Interviewer: A tryptophan stands out in this site on the Rieske (2Fe-2S) protein from Paenibacillus. What meets it?

The target sequence is: MKRYLVAKSSDLPEGGRKLADVNGVQIGLFRLGEDYYAWRNMCPHMAAPACRGEVCGTRLPSMVYEYDYGMEGQVLRCPWHGWEFDLRTGRHLVDANVKLIGYKVETEQDQIYVWAP

The starting 92-residue minibinder is: GTAEVKVIVSMKDGRPVLNYLRVVEGKRRVSRPFNGAPLLTIELRAKLPKSSPLFQRLMRMLDKGESELTEEEFRELVRKNLEYAEEKRLNQ

The two are predicted to dock like this:
């Protein structure tokens, strides 16, 4: 495992993302509040570029005839087939056994690193 | 010394599993997602002594990607989270 510099925190605004090539693997780095999340740009369904998808909310479980929308800014929607993932955990919202491949993120002062092989 | 931790935990068949761990020491932070995540997550924040068995276990989990907590470890995180929340309230 090696540490790769991906971004400066000053260059990644709140709710922002940056795609980076980390040792031949494209990784999306996302900022949510105090946290950074790094996901491989590959949807497990069909290898779509998941990290190029919309960051949005989702319809929450509700009673029949209700519409309940939440998790704004916390959902990554795959651009090919609309699979929705919790951006904080990488889990598919419907089938929690399905997930994005994630990476350890380290920050030191204003430098943001991703750990990868 | 002490470190601040944030975890996202879910219960799978009564067992606590990590979905996310962040460790903060001054201006340095390390975080990672984990492979154990059904729905119904909770977020716990705590300040832990770096010498504590719980902190040392969390650092091993962060390094190796192990997601399953023992029930005792989860209960200690909950207690430490309650202490953390009370400490923040009193210092405001």
């Amino acid at each position: 495992m090696k540490r790769y510099l991906v971004a400066k925190s000053s260059d990644l605004p709140e709710g922002g993302r940056k795609l980076a090539d980390v040792n031949g693997v494209q990784i999306g780095l996302f900022r949510l509040g105090e946290d950074y999340y790094a996901w491989r740009n590959m949807c497990p369904h069909m290898a779509a570029p998941a990290c190029r998808g919309e960051v949005c909310g989702t319809r929450l479980p509700s009673m029949v005839y209700e519409y309940d929308y939440g998790m704004e800014g916390q959902v990554l929607r795959c651009p090919w087939h609309g699979w929705e993932f919790d951006l904080r955990t990488g889990r598919h919202l419907v089938d929690a056994n399905v997930k994005l491949i994630g990476y350890k993120v380290e920050t030191e002062q204003d430098q943001i690193y991703v750990w990868a092989p | 010394g002490t470190a601040e931790v944030k975890v996202i935990v879910s219960m799978k068949d009564g067992r606590p599993v990590l979905n996310y761990l962040r460790v903060v020491e001054g201006k340095r932070r390390v975080s990672r997602p984990f492979n154990g995540a059904p729905l119904l997550t909770i977020e716990l924040r705590a300040k832990l002594p770096k010498s504590s068995p719980l902190f040392q276990r969390l650092m091993r989990m962060l390094d190796k990607g192990e997601s399953e907590l023992t029930e005792e470890e989860f209960r200690e995180l909950v207690r430490k989270n309650l202490e953390y929340a009370e400490e923040k309230r009193l210092n405001q």

Designer: Binder P33 rests against that tryptophan, W39. It ends the binder's third strand, which pairs with the target strand running through V105 and T107. All the structures and outcomes here are computed, and none is measured.

Interviewer: What does S31L do in round one?

Designer: It is a predicted loss. S31, on the third strand, makes a backbone hydrogen bond with target V105. With leucine no reliable pose emerges, perhaps because the extra bulk fits poorly.

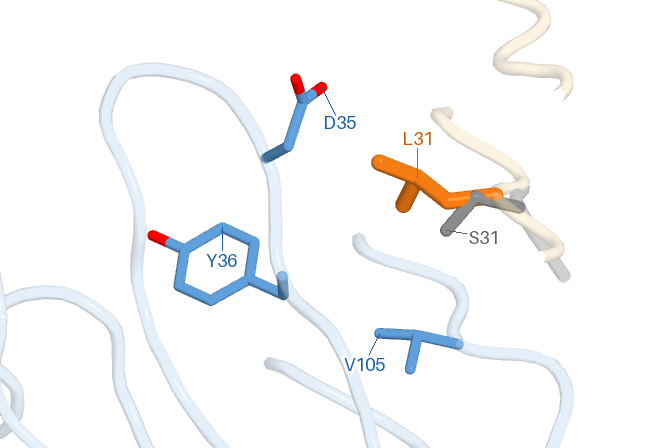
S31L beside target D35, Y36 and V105, with the old side chain gray, the new one orange and target residues blue. Here and below, any dashes link polar atoms that lie close in one sampled model; the text follows the consensus of the predictions, so the two can differ.

Interviewer: And R32I+F34S+G36L?

Designer: The calculation disfavors it. R32 lies against target K104, while loop residues F34 and G36 graze target R91. The variant's placement is uncertain, and no single edit can be blamed.

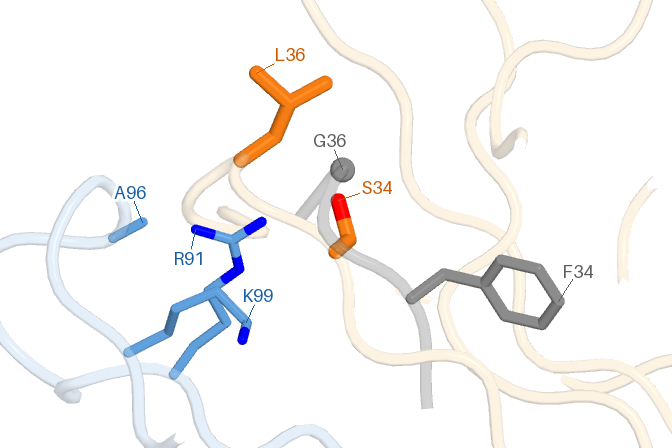
F34S and G36L, laid onto the earlier pose, near target R91, A96 and K99.

Interviewer: What about R29A?

Designer: A predicted gain, and it becomes the template. Alanine gives up the arginine's packing on target T107 and hydrogen bond to target E34, but keeps the backbone pairing with T107. Binder K6 gains a salt bridge to E34, so a shorter side chain may leave its neighbors more room.

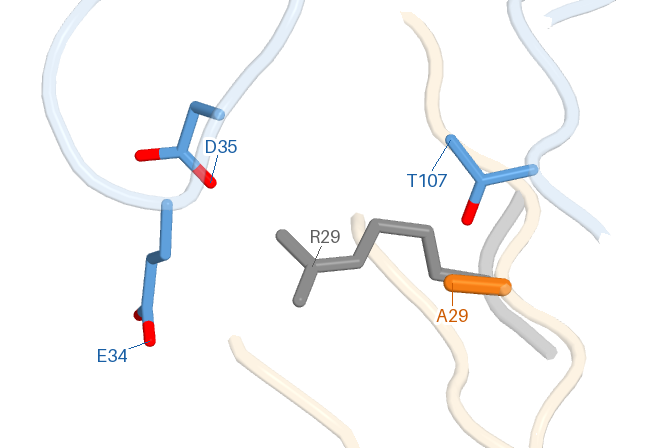
R29A with target E34, D35 and T107.

Interviewer: How does A29L+S31D fare?

Designer: It is expected to hurt badly. Both positions pair with the target backbone, and the variant has no dependable pose. Bulk or negative charge could disturb that pairing.

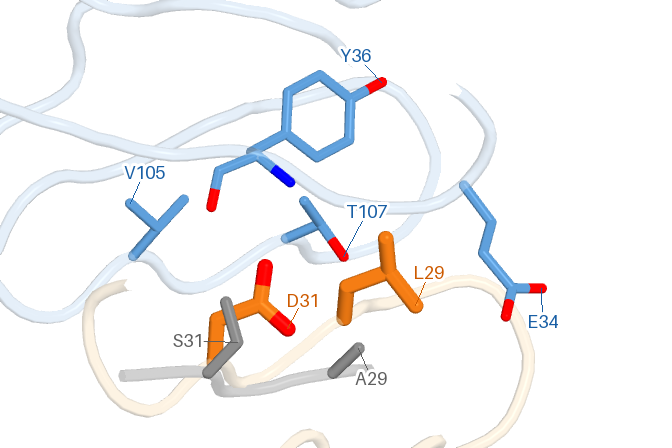
A29L+S31D, laid onto the earlier pose, near target E34, V105 and T107.

Interviewer: And N35D+D63E?

Designer: The prediction is level, so the template stays. The new loop aspartate forms a salt bridge with target K99, but the hydrogen bonds to target T89 and R91 go, which may cancel the benefit. On the helix, glutamate preserves the salt bridge to target K104.

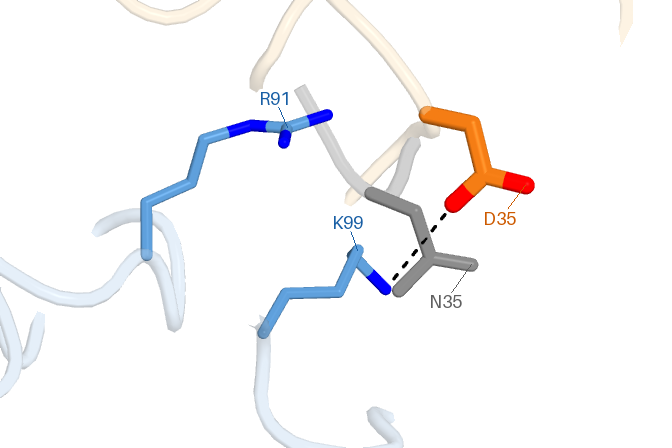
N35D near target R91 and K99, with the old binder laid onto the new pose.

Interviewer: What comes of R22M+R32N?

Designer: A large predicted loss, with no trustworthy pose. Methionine cannot replace the salt bridge from R22, on the second strand, to target E34. Asparagine also offers less chain to lay against target K104, so either could be responsible.

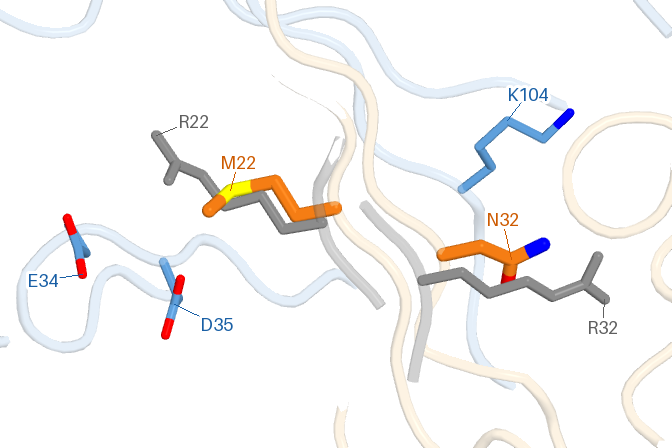
R22M+R32N with target E34, D35 and K104.

Interviewer: And R32Q?

Designer: It makes little predicted difference and is not kept. Glutamine lies against target K104 as arginine does, suggesting that this contact needs no positive charge.

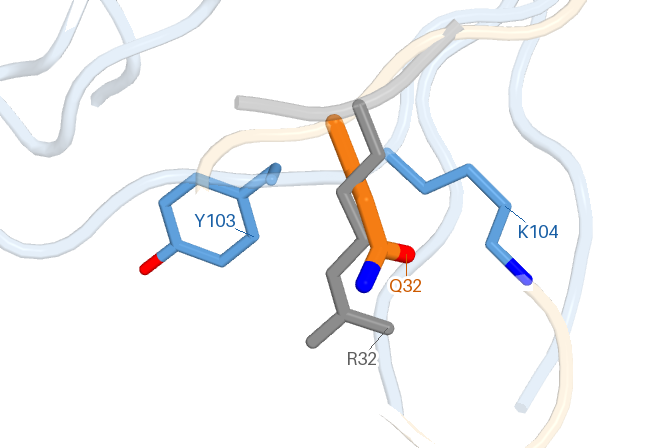
R32Q beside target Y103 and K104.

Interviewer: What does S31A do?

Designer: It is expected to hurt. The backbone bond to target V105 survives, while binder K6 loses its salt bridge to target E34. The local contacts offer no clear explanation.

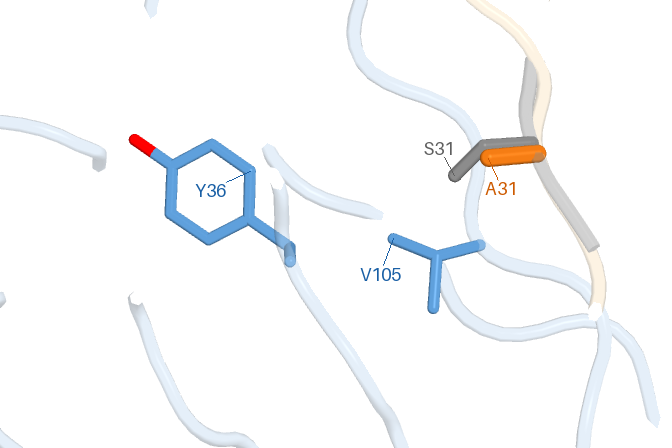
S31A beside target Y36 and V105.

Interviewer: How about V30L+R32D?

Designer: The calculation strongly disfavors it and settles on no pose. V30 sits against target E106, and R32 against target K104. Aspartate might seem to suit a lysine, but this pair shows no such benefit.

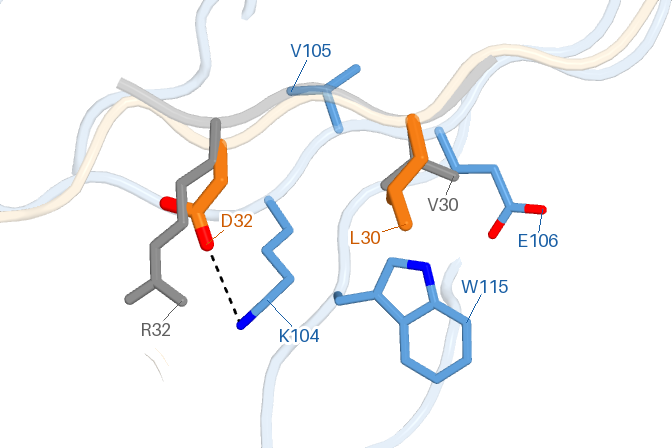
V30L+R32D with target K104, V105 and E106.

Interviewer: And S31A+P38G?

Designer: This pair is favored by the calculation and becomes the template. A31 keeps the bond to target V105, and G38 brushes target A96 where proline had no steady contact. The pose shifts, bringing binder I8 against target R88 and T89. Since S31A alone is a predicted loss, the glycine appears to make the difference, possibly by loosening the loop.

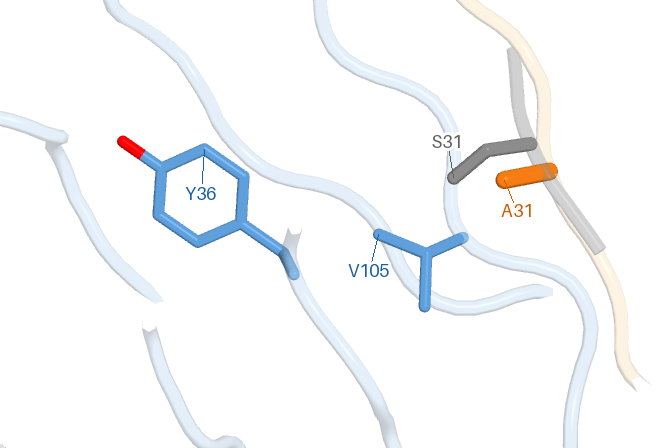
The S31A edit of this pair, with target Y36 and V105.

Interviewer: What does R32Q do on this template?

Designer: Here it is a predicted loss. Glutamine still meets target K104, but binder L62, on the helix, no longer does. An edit that is neutral in one setting can be costly in another.

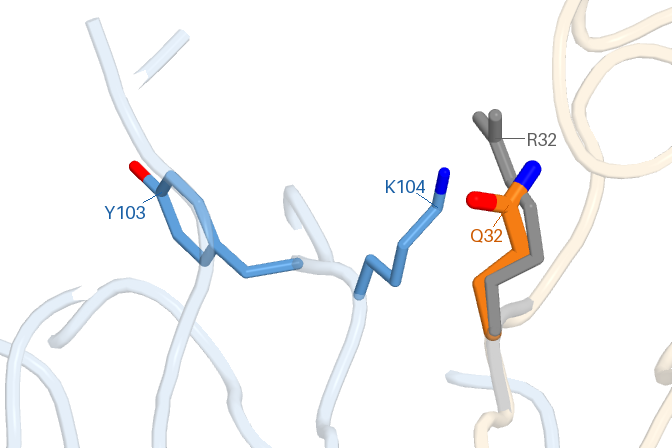
R32Q on this template, near target Y103 and K104.

Interviewer: And F34H+R45L?

Designer: It is expected to hurt considerably. The backbone of F34 bonds to target R91, and R45, on the fourth strand, forms a salt bridge with target E34 that leucine cannot make. With no reliable pose, the cause stays open.

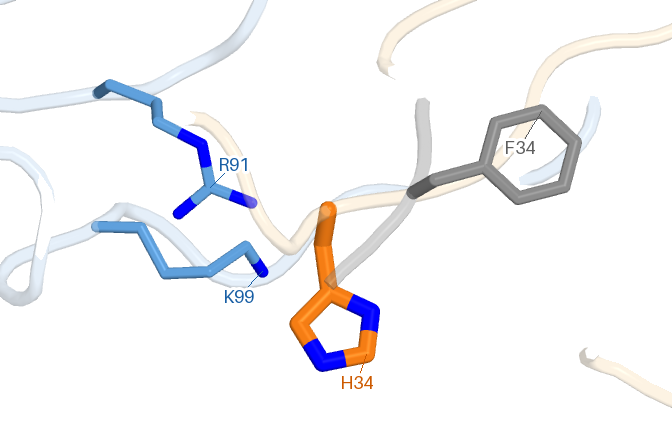
F34H, laid onto the earlier pose, near target R91 and K99.

Interviewer: What about Y20H+R22K+E43S?

Designer: It is expected to help, and is carried forward as the template. H20 stays against target Y37 but drops tyrosine's hydrogen bond to target D35. K22 retains the salt bridge to D35 and the bond to target E34's backbone, losing the salt bridge to E34. S43 gives up a salt bridge to target R88. These lost contacts don't explain the gain, and no edit can be credited alone.

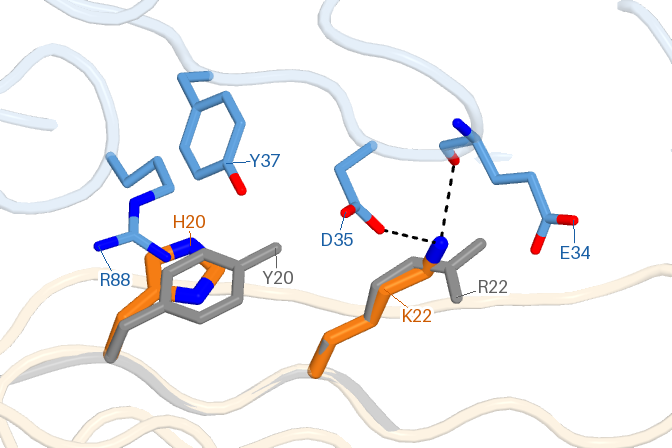
Y20H and R22K with target E34, D35, Y37 and R88.

Interviewer: How does A31L+R45N come out?

Designer: As a large predicted loss. Leucine keeps the bond to target V105 and presses on target D35 and Y37, while N45 loses a faint contact with target E34. Binder R32 ends up close to the like-charged target K104, and several packing contacts vanish. Bulk at 31 may be displacing the binder, though R45N could contribute.

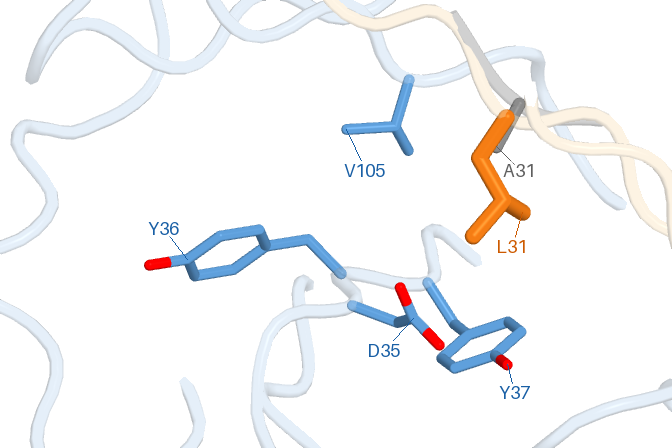
A31L among target D35, Y36, Y37 and V105.

Interviewer: And V30D?

Designer: It is heavily disfavored by the calculation. Valine lies against both K104 and E106 of the target. Aspartate keeps the lysine contact but puts a negative charge beside the glutamate, so repulsion is the likely cause.

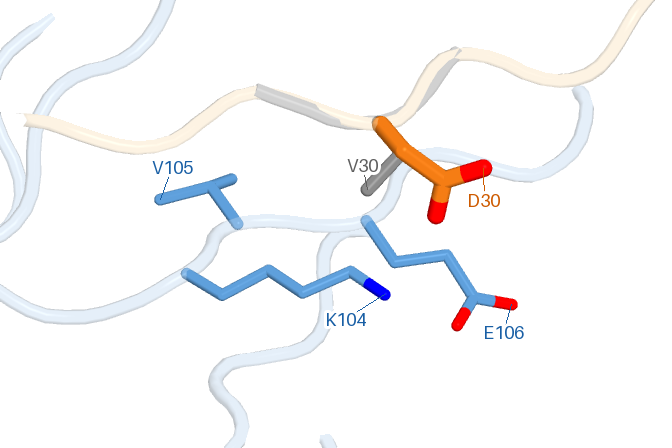
V30D with target K104, V105 and E106.

Interviewer: What does A31Y+A37P do?

Designer: It is expected to hurt. Tyrosine contacts target D35, Y36 and V105 and bonds to target E34's backbone, while P37, like alanine, only skims the target. However, binder K22 and F34 lose their hydrogen bonds to target E34 and R91, so the new contacts may come at the expense of existing ones.

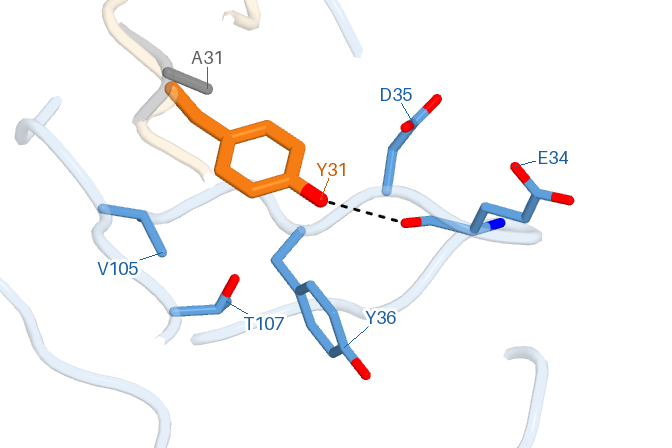
A31Y among target E34, D35, Y36 and V105.

Interviewer: And K22M+F34Y+A37Q?

Designer: The predicted loss is large, and the pose is unresolved. Methionine removes the charge that pairs with target D35, while the other edits alter the loop facing target R91. Both variants with methionine at 22 fare badly, though neither isolates it.

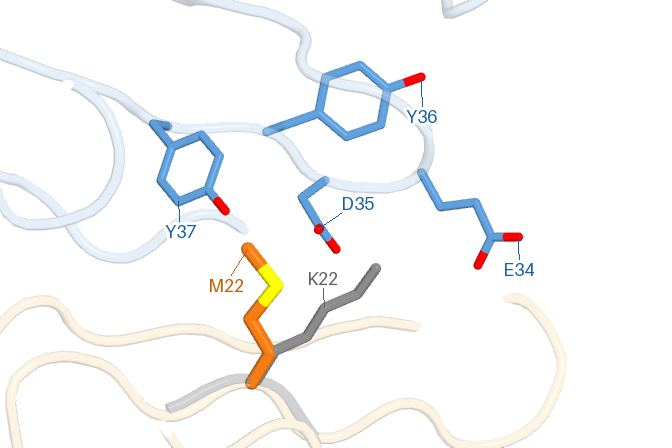
K22M, laid onto the earlier pose, near target E34, D35 and Y37.

Interviewer: What about A37M alone?

Designer: The predicted outcome is essentially unchanged, and the template stays. Methionine reaches target R91, N97 and K99, but binder F34 and N35 lose their backbone bonds to R91, and binder L39 leaves target A96. It looks like an even trade.

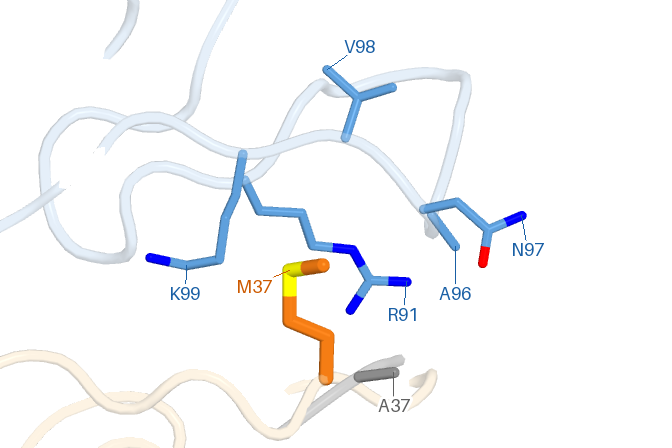
A37M with target R91, A96, N97 and K99.

Interviewer: Which design is best overall?

Designer: The one carrying Y20H+R22K+R29A+S31A+P38G+E43S. The calculation favors it far above the start and models its interface with confidence.

Its sequence is: GTAEVKVIVSMKDGRPVLNHLKVVEGKRAVARPFNGAGLLTISLRAKLPKSSPLFQRLMRMLDKGESELTEEEFRELVRKNLEYAEEKRLNQ

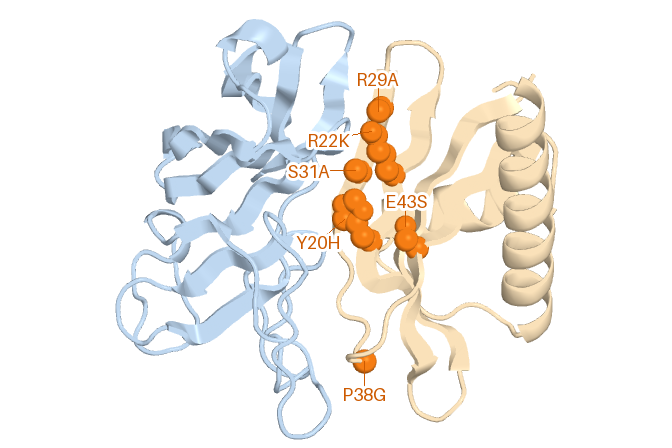
The final complex, with the target pale blue, the binder pale orange and side chains that differ from the start as orange spheres.

Interviewer: So what does this target want from a binder?

Designer: The predictions favor backbone pairing from binder 27, 29 and 31 to target Q109, T107 and V105, with small side chains at 29 and 31. Between them, an uncharged valine at 30 suits target K104 and E106. Binder R32 and L62 lie against K104, and P33 meets target W39.

They also favor positive side chains at binder 6 and 22 for target D35, and at 28 for target E106. The binder's 34 to 36 loop offers its backbone to target R91, apparently helped by glycine at 38, while nonpolar I8 and L39 cover target T89 and V94.

The things to avoid are negative charge at 30 and, less certainly, bulk at 31 or an uncharged residue at 22. Larger side chains that add contacts while displacing existing hydrogen bonds bring no predicted gain.